Designing a minibinder against a family I36 peptidase inhibitor

A tyrosine in a β-strand gave this binding site its character, offering backbone hydrogen bonds to a partner strand and an aromatic ring to nearby side chains. The target was a Microbacteriaceae protein of peptidase inhibitor family I36, or possibly one domain of it.

Target sequence: MASAVALTALLVGMSATAGPASAAEPAAQSCSYDLGTRTLVCVDPGEDLNRAVLEQTHLLVVTPPAQPDALAGAAPADRLLPAGVRATFVQSQLYDDAGYGGSFFQITNSSACNGSTTWYFGPLGSVGWSGRVSSFKSFSGCSTKLWQGTGYTGASYGYAVNASSLGSMNDQANSVTLR

Starting binder, 63 residues: MDLKNIDFDSLNLDELVEVFEQLSEEYGVIFIFPVKGDQSFEEAFREELKKETKEVMERERKQ

All structures were predicted, and every effect on binding was computed from them rather than measured.

That tyrosine was target Y120. Binder residues 31 to 35 formed a strand that paired with target G122, Y120 and T118. The binder's first helix lay against target P123 and the T150–Y152 loop, while its second helix reached target Y120, Y152 and R38. Each step edited the parent, meaning the best design so far, and edits were carried forward only where stated.

1. E21→Q + P34→V altered a first-helix glutamate that hydrogen-bonded to target T150 and a strand proline that rested on target W119. The variant ranked far lower than the parent. It could not be placed reliably on the target, so there were no new contacts to read. Either the lost charge or the lost proline ring could have been responsible.

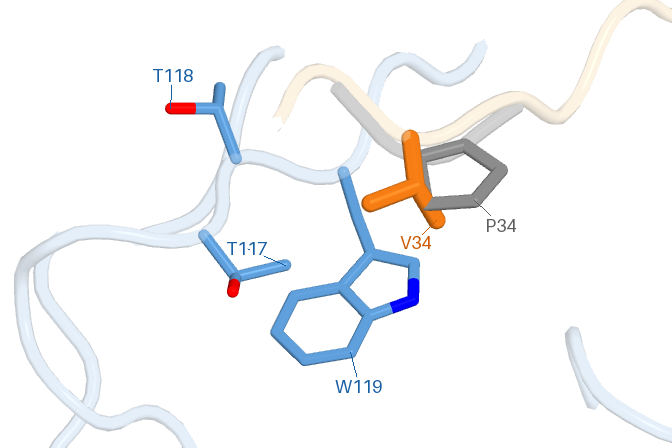
Binder edit P34→V near target T117, T118 and W119, with the old side chain gray, the new one orange and target residues blue. Dashes in these pictures mark polar contacts in a single prediction; the discussion ignores those that don't recur across predictions.

2. F31→M + E52→S changed a strand residue whose backbone paired with target G122 and a second-helix glutamate that grazed target R38. The calculation disfavored the pair. M31 kept the backbone bond, but S52 made no lasting contact, and binder F20 came away from target Y152. Poorer packing or the removal of an acid near the arginine may have contributed.

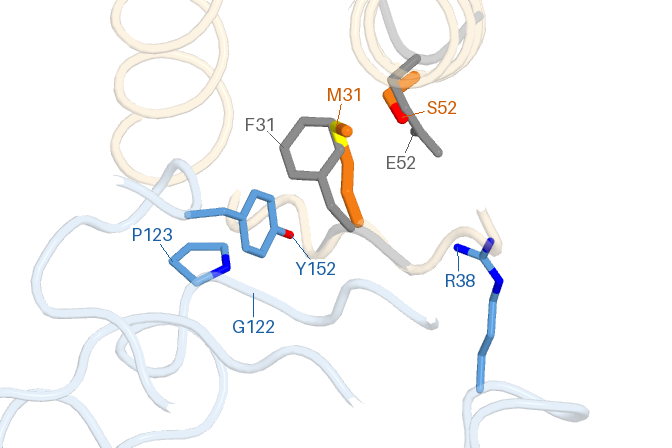
F31→M + E52→S, with target R38, G122, P123 and Y152.

3. F33→Y added a hydroxyl to a strand residue that paired with the backbone of target Y120 and packed against target Y120 and Y152. This was strongly disfavored, and no dependable binding mode emerged. A buried hydroxyl needs room and a hydrogen-bond partner, and this spot may have offered neither.

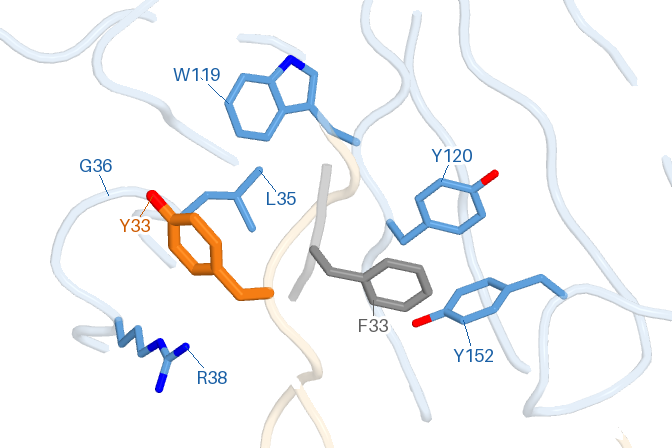
F33→Y, with target R38, W119, Y120 and Y152.

4. S24→P + E52→W replaced a first-helix serine lying against target P123 and the glutamate at the edge of target R38. The design fell far below the parent, and its position on the target became uncertain. Proline lacks the amide hydrogen that a helix uses, which made it a plausible cause, although the bulky tryptophan could not be excluded.

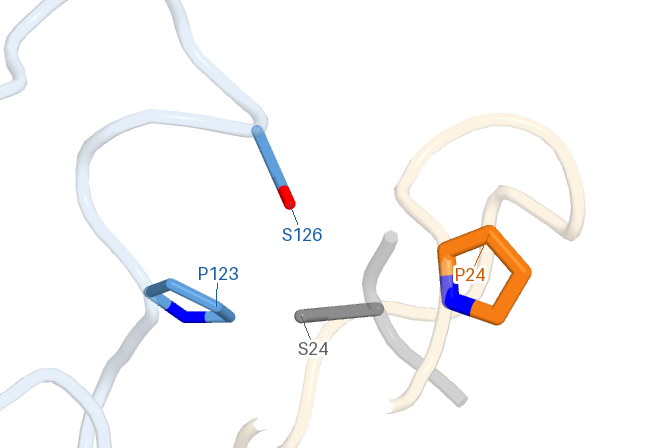
S24→P, overlaid on the parent's pose beside target P123 and S126.

5. F31→L put a branched aliphatic side chain on the strand residue paired with target G122. The calculation favored it, and the variant became the parent. The backbone bond persisted while the first helix gained contacts: binder V17 met target G151, binder F20 met target G122, and binder S24 hydrogen-bonded to target S126. Leucine's compact shape probably let the helix settle closer.

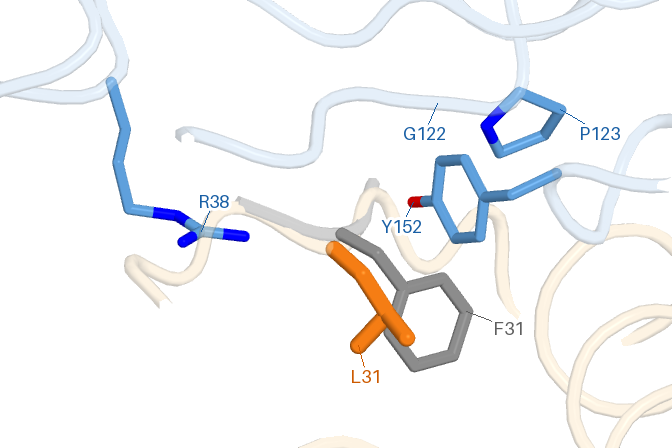
F31→L, with target R38, G122, P123 and Y152.

6. V17→T + I32→A changed a first-helix valine touching target G151 and a strand isoleucine nestled among target Y33, L35, R38, W119 and F121. The result ranked higher, and both edits were kept. T17 only brushed G151. A32 still touched target Y33, and its backbone took over from binder I30 in hydrogen-bonding to target R38. In the adjoining loop, I30 packed against target Y33 and V127 and the V29 backbone bonded to target S126, although the strand's F33 left target Y152. A smaller residue at 32 may have let the strand and loop reseat, but neither edit was tested alone.

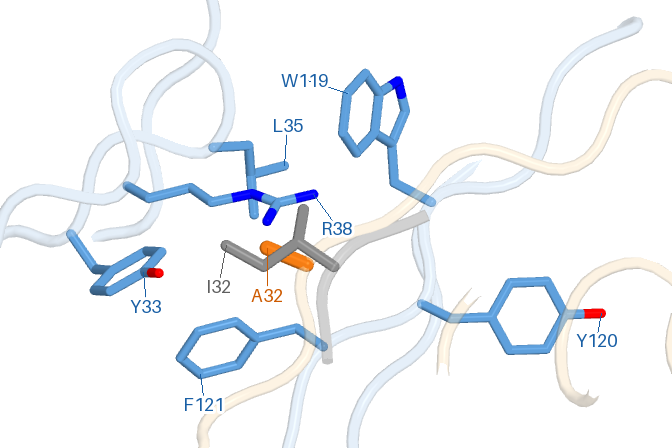
I32→A, among target Y33, L35, R38, W119 and F121.

7. E48→Y + K62→R edited the second helix, where E48 formed a salt bridge with target R38 and K62 had no regular partner on the target. The combination was heavily disfavored. Neither new residue held a contact. Binder I30, A32 and F33 gained some packing, but binder S24, V29 and I30 all lost their contacts with target S126. The missing salt bridge seemed the likelier cause.

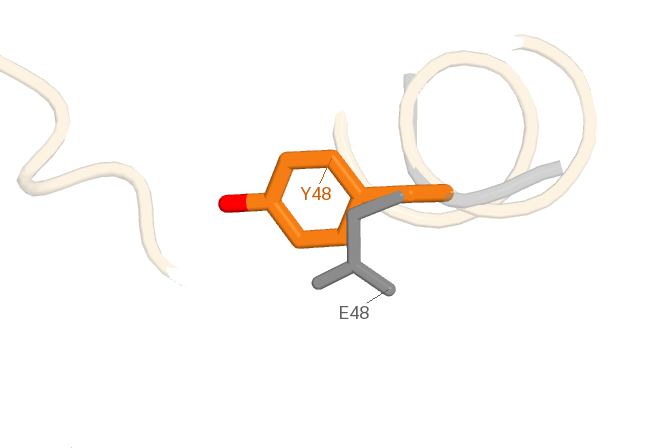
E48→Y, with the parent binder overlaid on the variant's pose.

8. V29→A shortened a loop residue whose backbone hydrogen-bonded to target S126. The ranking hardly moved, and the parent stayed. A29 made the same bond, as expected for an interaction that uses no side chain. The links from binder S24 to target S126 and from binder E52 to target R38 disappeared at no evident cost.

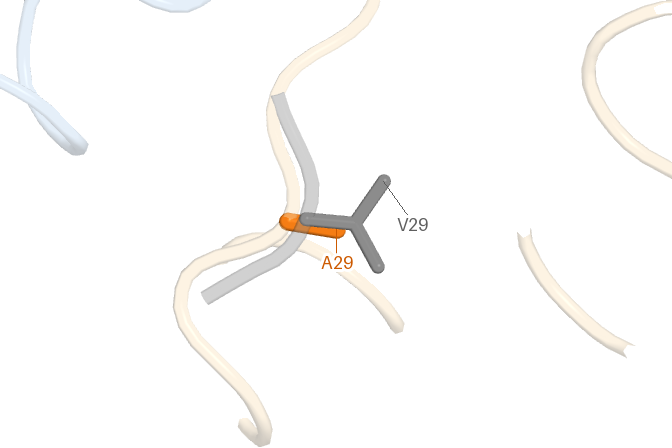
V29→A in the binder loop.

9. A32→R + K51→E replaced the strand alanine that touched target Y33 and bonded to target R38, along with a second-helix lysine close to that arginine's like charge. This design ranked lower. R32 packed against target L35 and R38 and hydrogen-bonded to the L35 backbone, while E51 found no stable partner. Binder F33 regained target Y152. One possible repulsion had been removed, but R32 probably introduced another beside the same arginine.

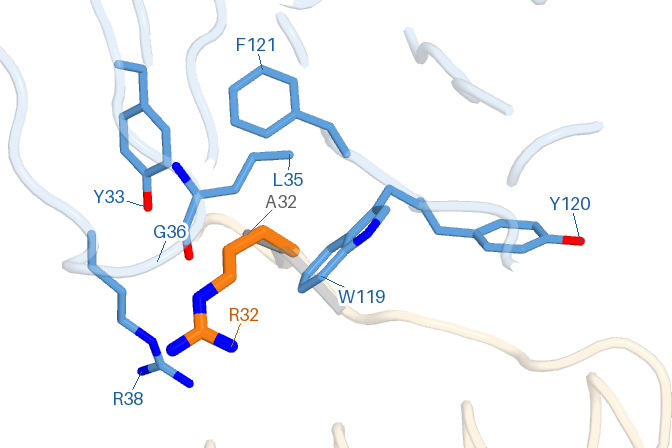
A32→R, with target Y33, L35, R38 and W119.

10. F41→A removed a second-helix ring that lay against target Y120 and Y152. The calculation strongly disfavored the edit and gave no trustworthy arrangement of the complex. A methyl group cannot cover two tyrosines, so the ring was probably an anchor, and it may also have supported the binder's own fold.

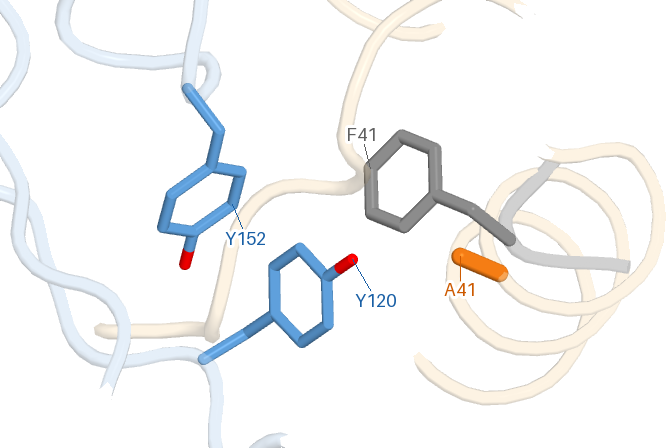
F41→A, overlaid on the parent's pose beside target Y120 and Y152.

11. S24→D + V29→A changed the helix serine that touched target P123 and hydrogen-bonded to target S126, plus the loop valine whose backbone also bonded to S126. The variant ranked below the parent. Both positions kept those contacts and binder F33 reached target Y152, but binder E21 lost its bond to target T150 and binder I30 left target V127. Because V29→A alone had been neutral, the aspartate was the likelier liability, perhaps because burying a charge is costly.

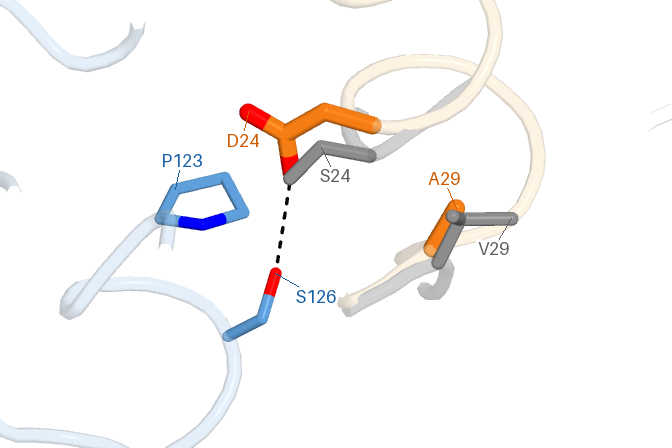
S24→D + V29→A, with target P123 and S126.

12. F33→W + F41→I replaced both phenylalanines lying on target Y120, of which F41 also touched target Y152. The ranking dropped steeply. W33 retained the strand pairing and touched both tyrosines, whereas I41 reached only Y120. The first helix gained packing, and binder E52 lost its salt bridge to target R38. A larger ring at 33 apparently could not replace the one at 41, or was itself too bulky.

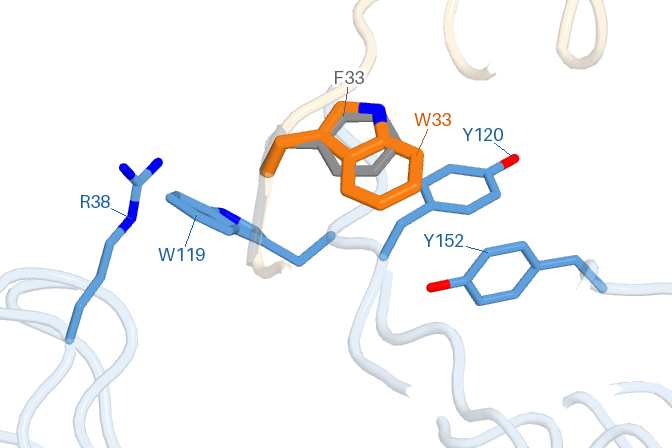
F33→W, with target R38, W119, Y120 and Y152.

13. V29→A + Q39→E altered two loop residues, the first bonded through its backbone to target S126 and the second without a persistent contact. The design came out about level with the parent and was not adopted. A29 kept its bond, E39 remained free of the target, and binder S24 again lost its bond to target S126. Neither edited side chain appeared to matter much.

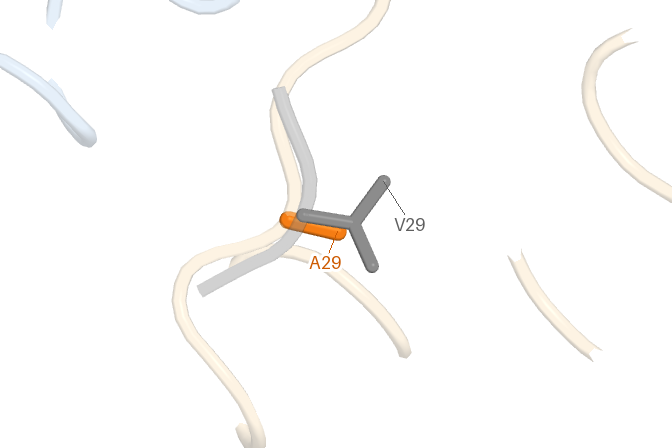
The binder loop at V29→A.

14. P34→L exchanged the strand proline resting on target W119. It ranked far lower. L34 still touched W119 and also reached target T117, so the contacts did not explain the result. Proline restricts the backbone and stacks well on aromatic rings, and losing either property could account for this step and perhaps step 1.

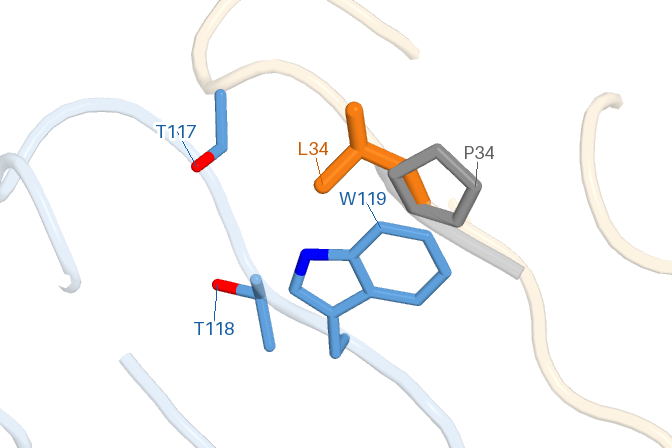
P34→L, with target T117, T118 and W119.

15. A32→K lengthened the strand residue that packed against target Y33 and bonded through its backbone to target R38. The edit was strongly disfavored, leaving no reliable model of the complex. Together with step 9, this suggested that a long, positive side chain fitted poorly beside the target arginine.

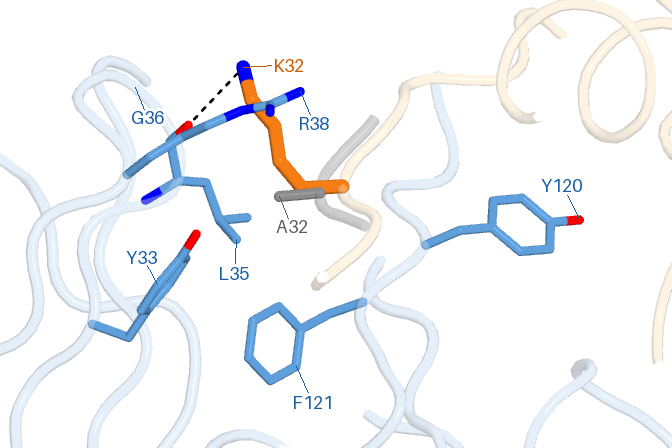
A32→K, with target Y33, L35, R38 and F121.

16. L31→F + E48→H restored the original residue opposite target G122 and replaced the glutamate salt-bridged to target R38. The calculation ranked this lower. F31 preserved the backbone pairing, but H48 held no contact and binder I30 slipped off target S126. Steps 5 and 7 suggested that both edits could have contributed.

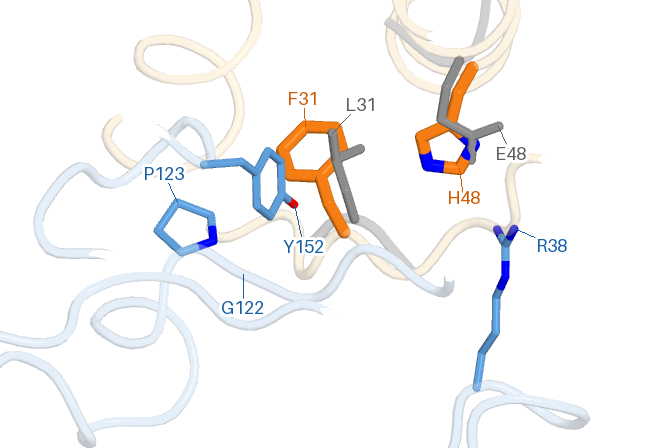
L31→F + E48→H, with target R38, G122, P123 and Y152.

17. I30→F enlarged a loop residue seated against target Y33, F121, S126 and V127. It was disfavored by the calculation. F30 kept all those neighbors and added target G122 and P123, so wider contact did not mean stronger predicted binding. The flat, rigid ring may have matched the surface less well than isoleucine.

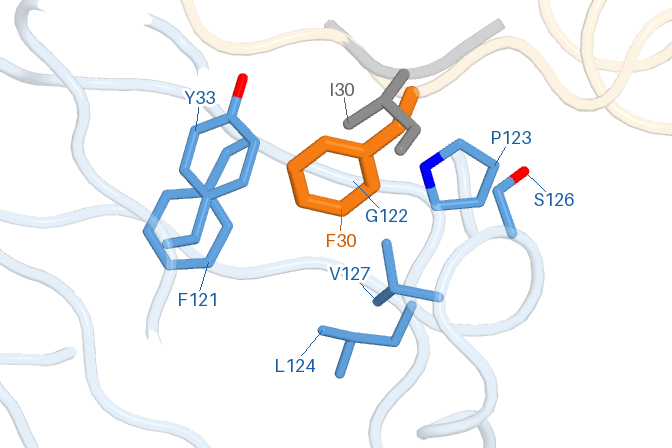
I30→F, among target Y33, F121, G122, P123, S126 and V127.

18. F20→M + F33→L replaced a first-helix ring touching target G122, P123, G151 and Y152, and the strand residue that paired with and packed against target Y120. The variant ranked higher, and both edits were carried forward. M20 lay against target P123 and T150, while L33 kept only its backbone bond. Binder T17, E21 and L31 gained packing on target G151, T150 and Y152, respectively, and the contacts with target S126 were lost. The slimmer side chains may together have let the helix fit the target's T150–Y152 loop more closely.

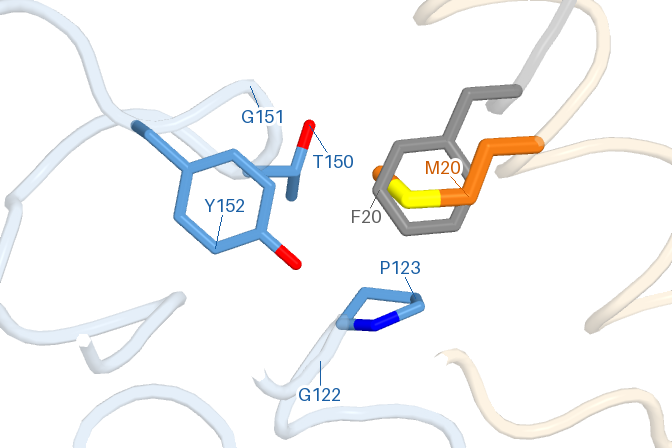
F20→M, with target G122, P123, T150, G151 and Y152.

The best design came from step 18 and ranked far higher than the start. It carried V17→T + F20→M + F31→L + I32→A + F33→L.

Final sequence: MDLKNIDFDSLNLDELTEVMEQLSEEYGVILALPVKGDQSFEEAFREELKKETKEVMERERKQ

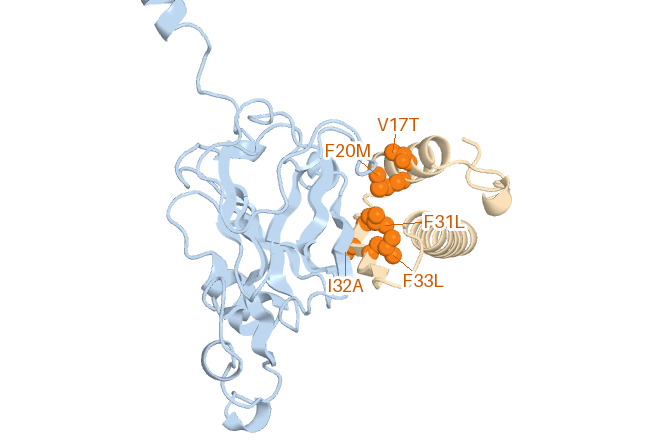
The final complex, with the target pale blue, the binder pale orange and side chains that differ from the start as orange spheres.

The predictions favored a binder that paired its backbone with the target's, joining binder positions 31, 33, 35 and 37 to target G122, Y120, T118 and S116. Along the binder strand they preferred leucine at 31 and proline at 34, the latter against target W119. Alanine at 32 and leucine at 33 were also favored, each alongside a second edit. Hydrophobic support came from binder F41 on target Y120 and Y152, and from binder I30 on target Y33, F121 and V127. In the best model, binder M20 and E21 met target T150, and binder E48 and E52 formed salt bridges with target R38. Binder position 29 tolerated alanine.

The calculations argued against long positive side chains at binder position 32, tyrosine at 33, phenylalanine at 30, leucine at 34 and alanine at 41. Less directly, paired edits warned against proline or aspartate at 24 and against losing the acid at 48. Overall, they favored compact side chains around an intact strand pairing, with an aromatic anchor on the target's two tyrosines and negative charge near its arginine.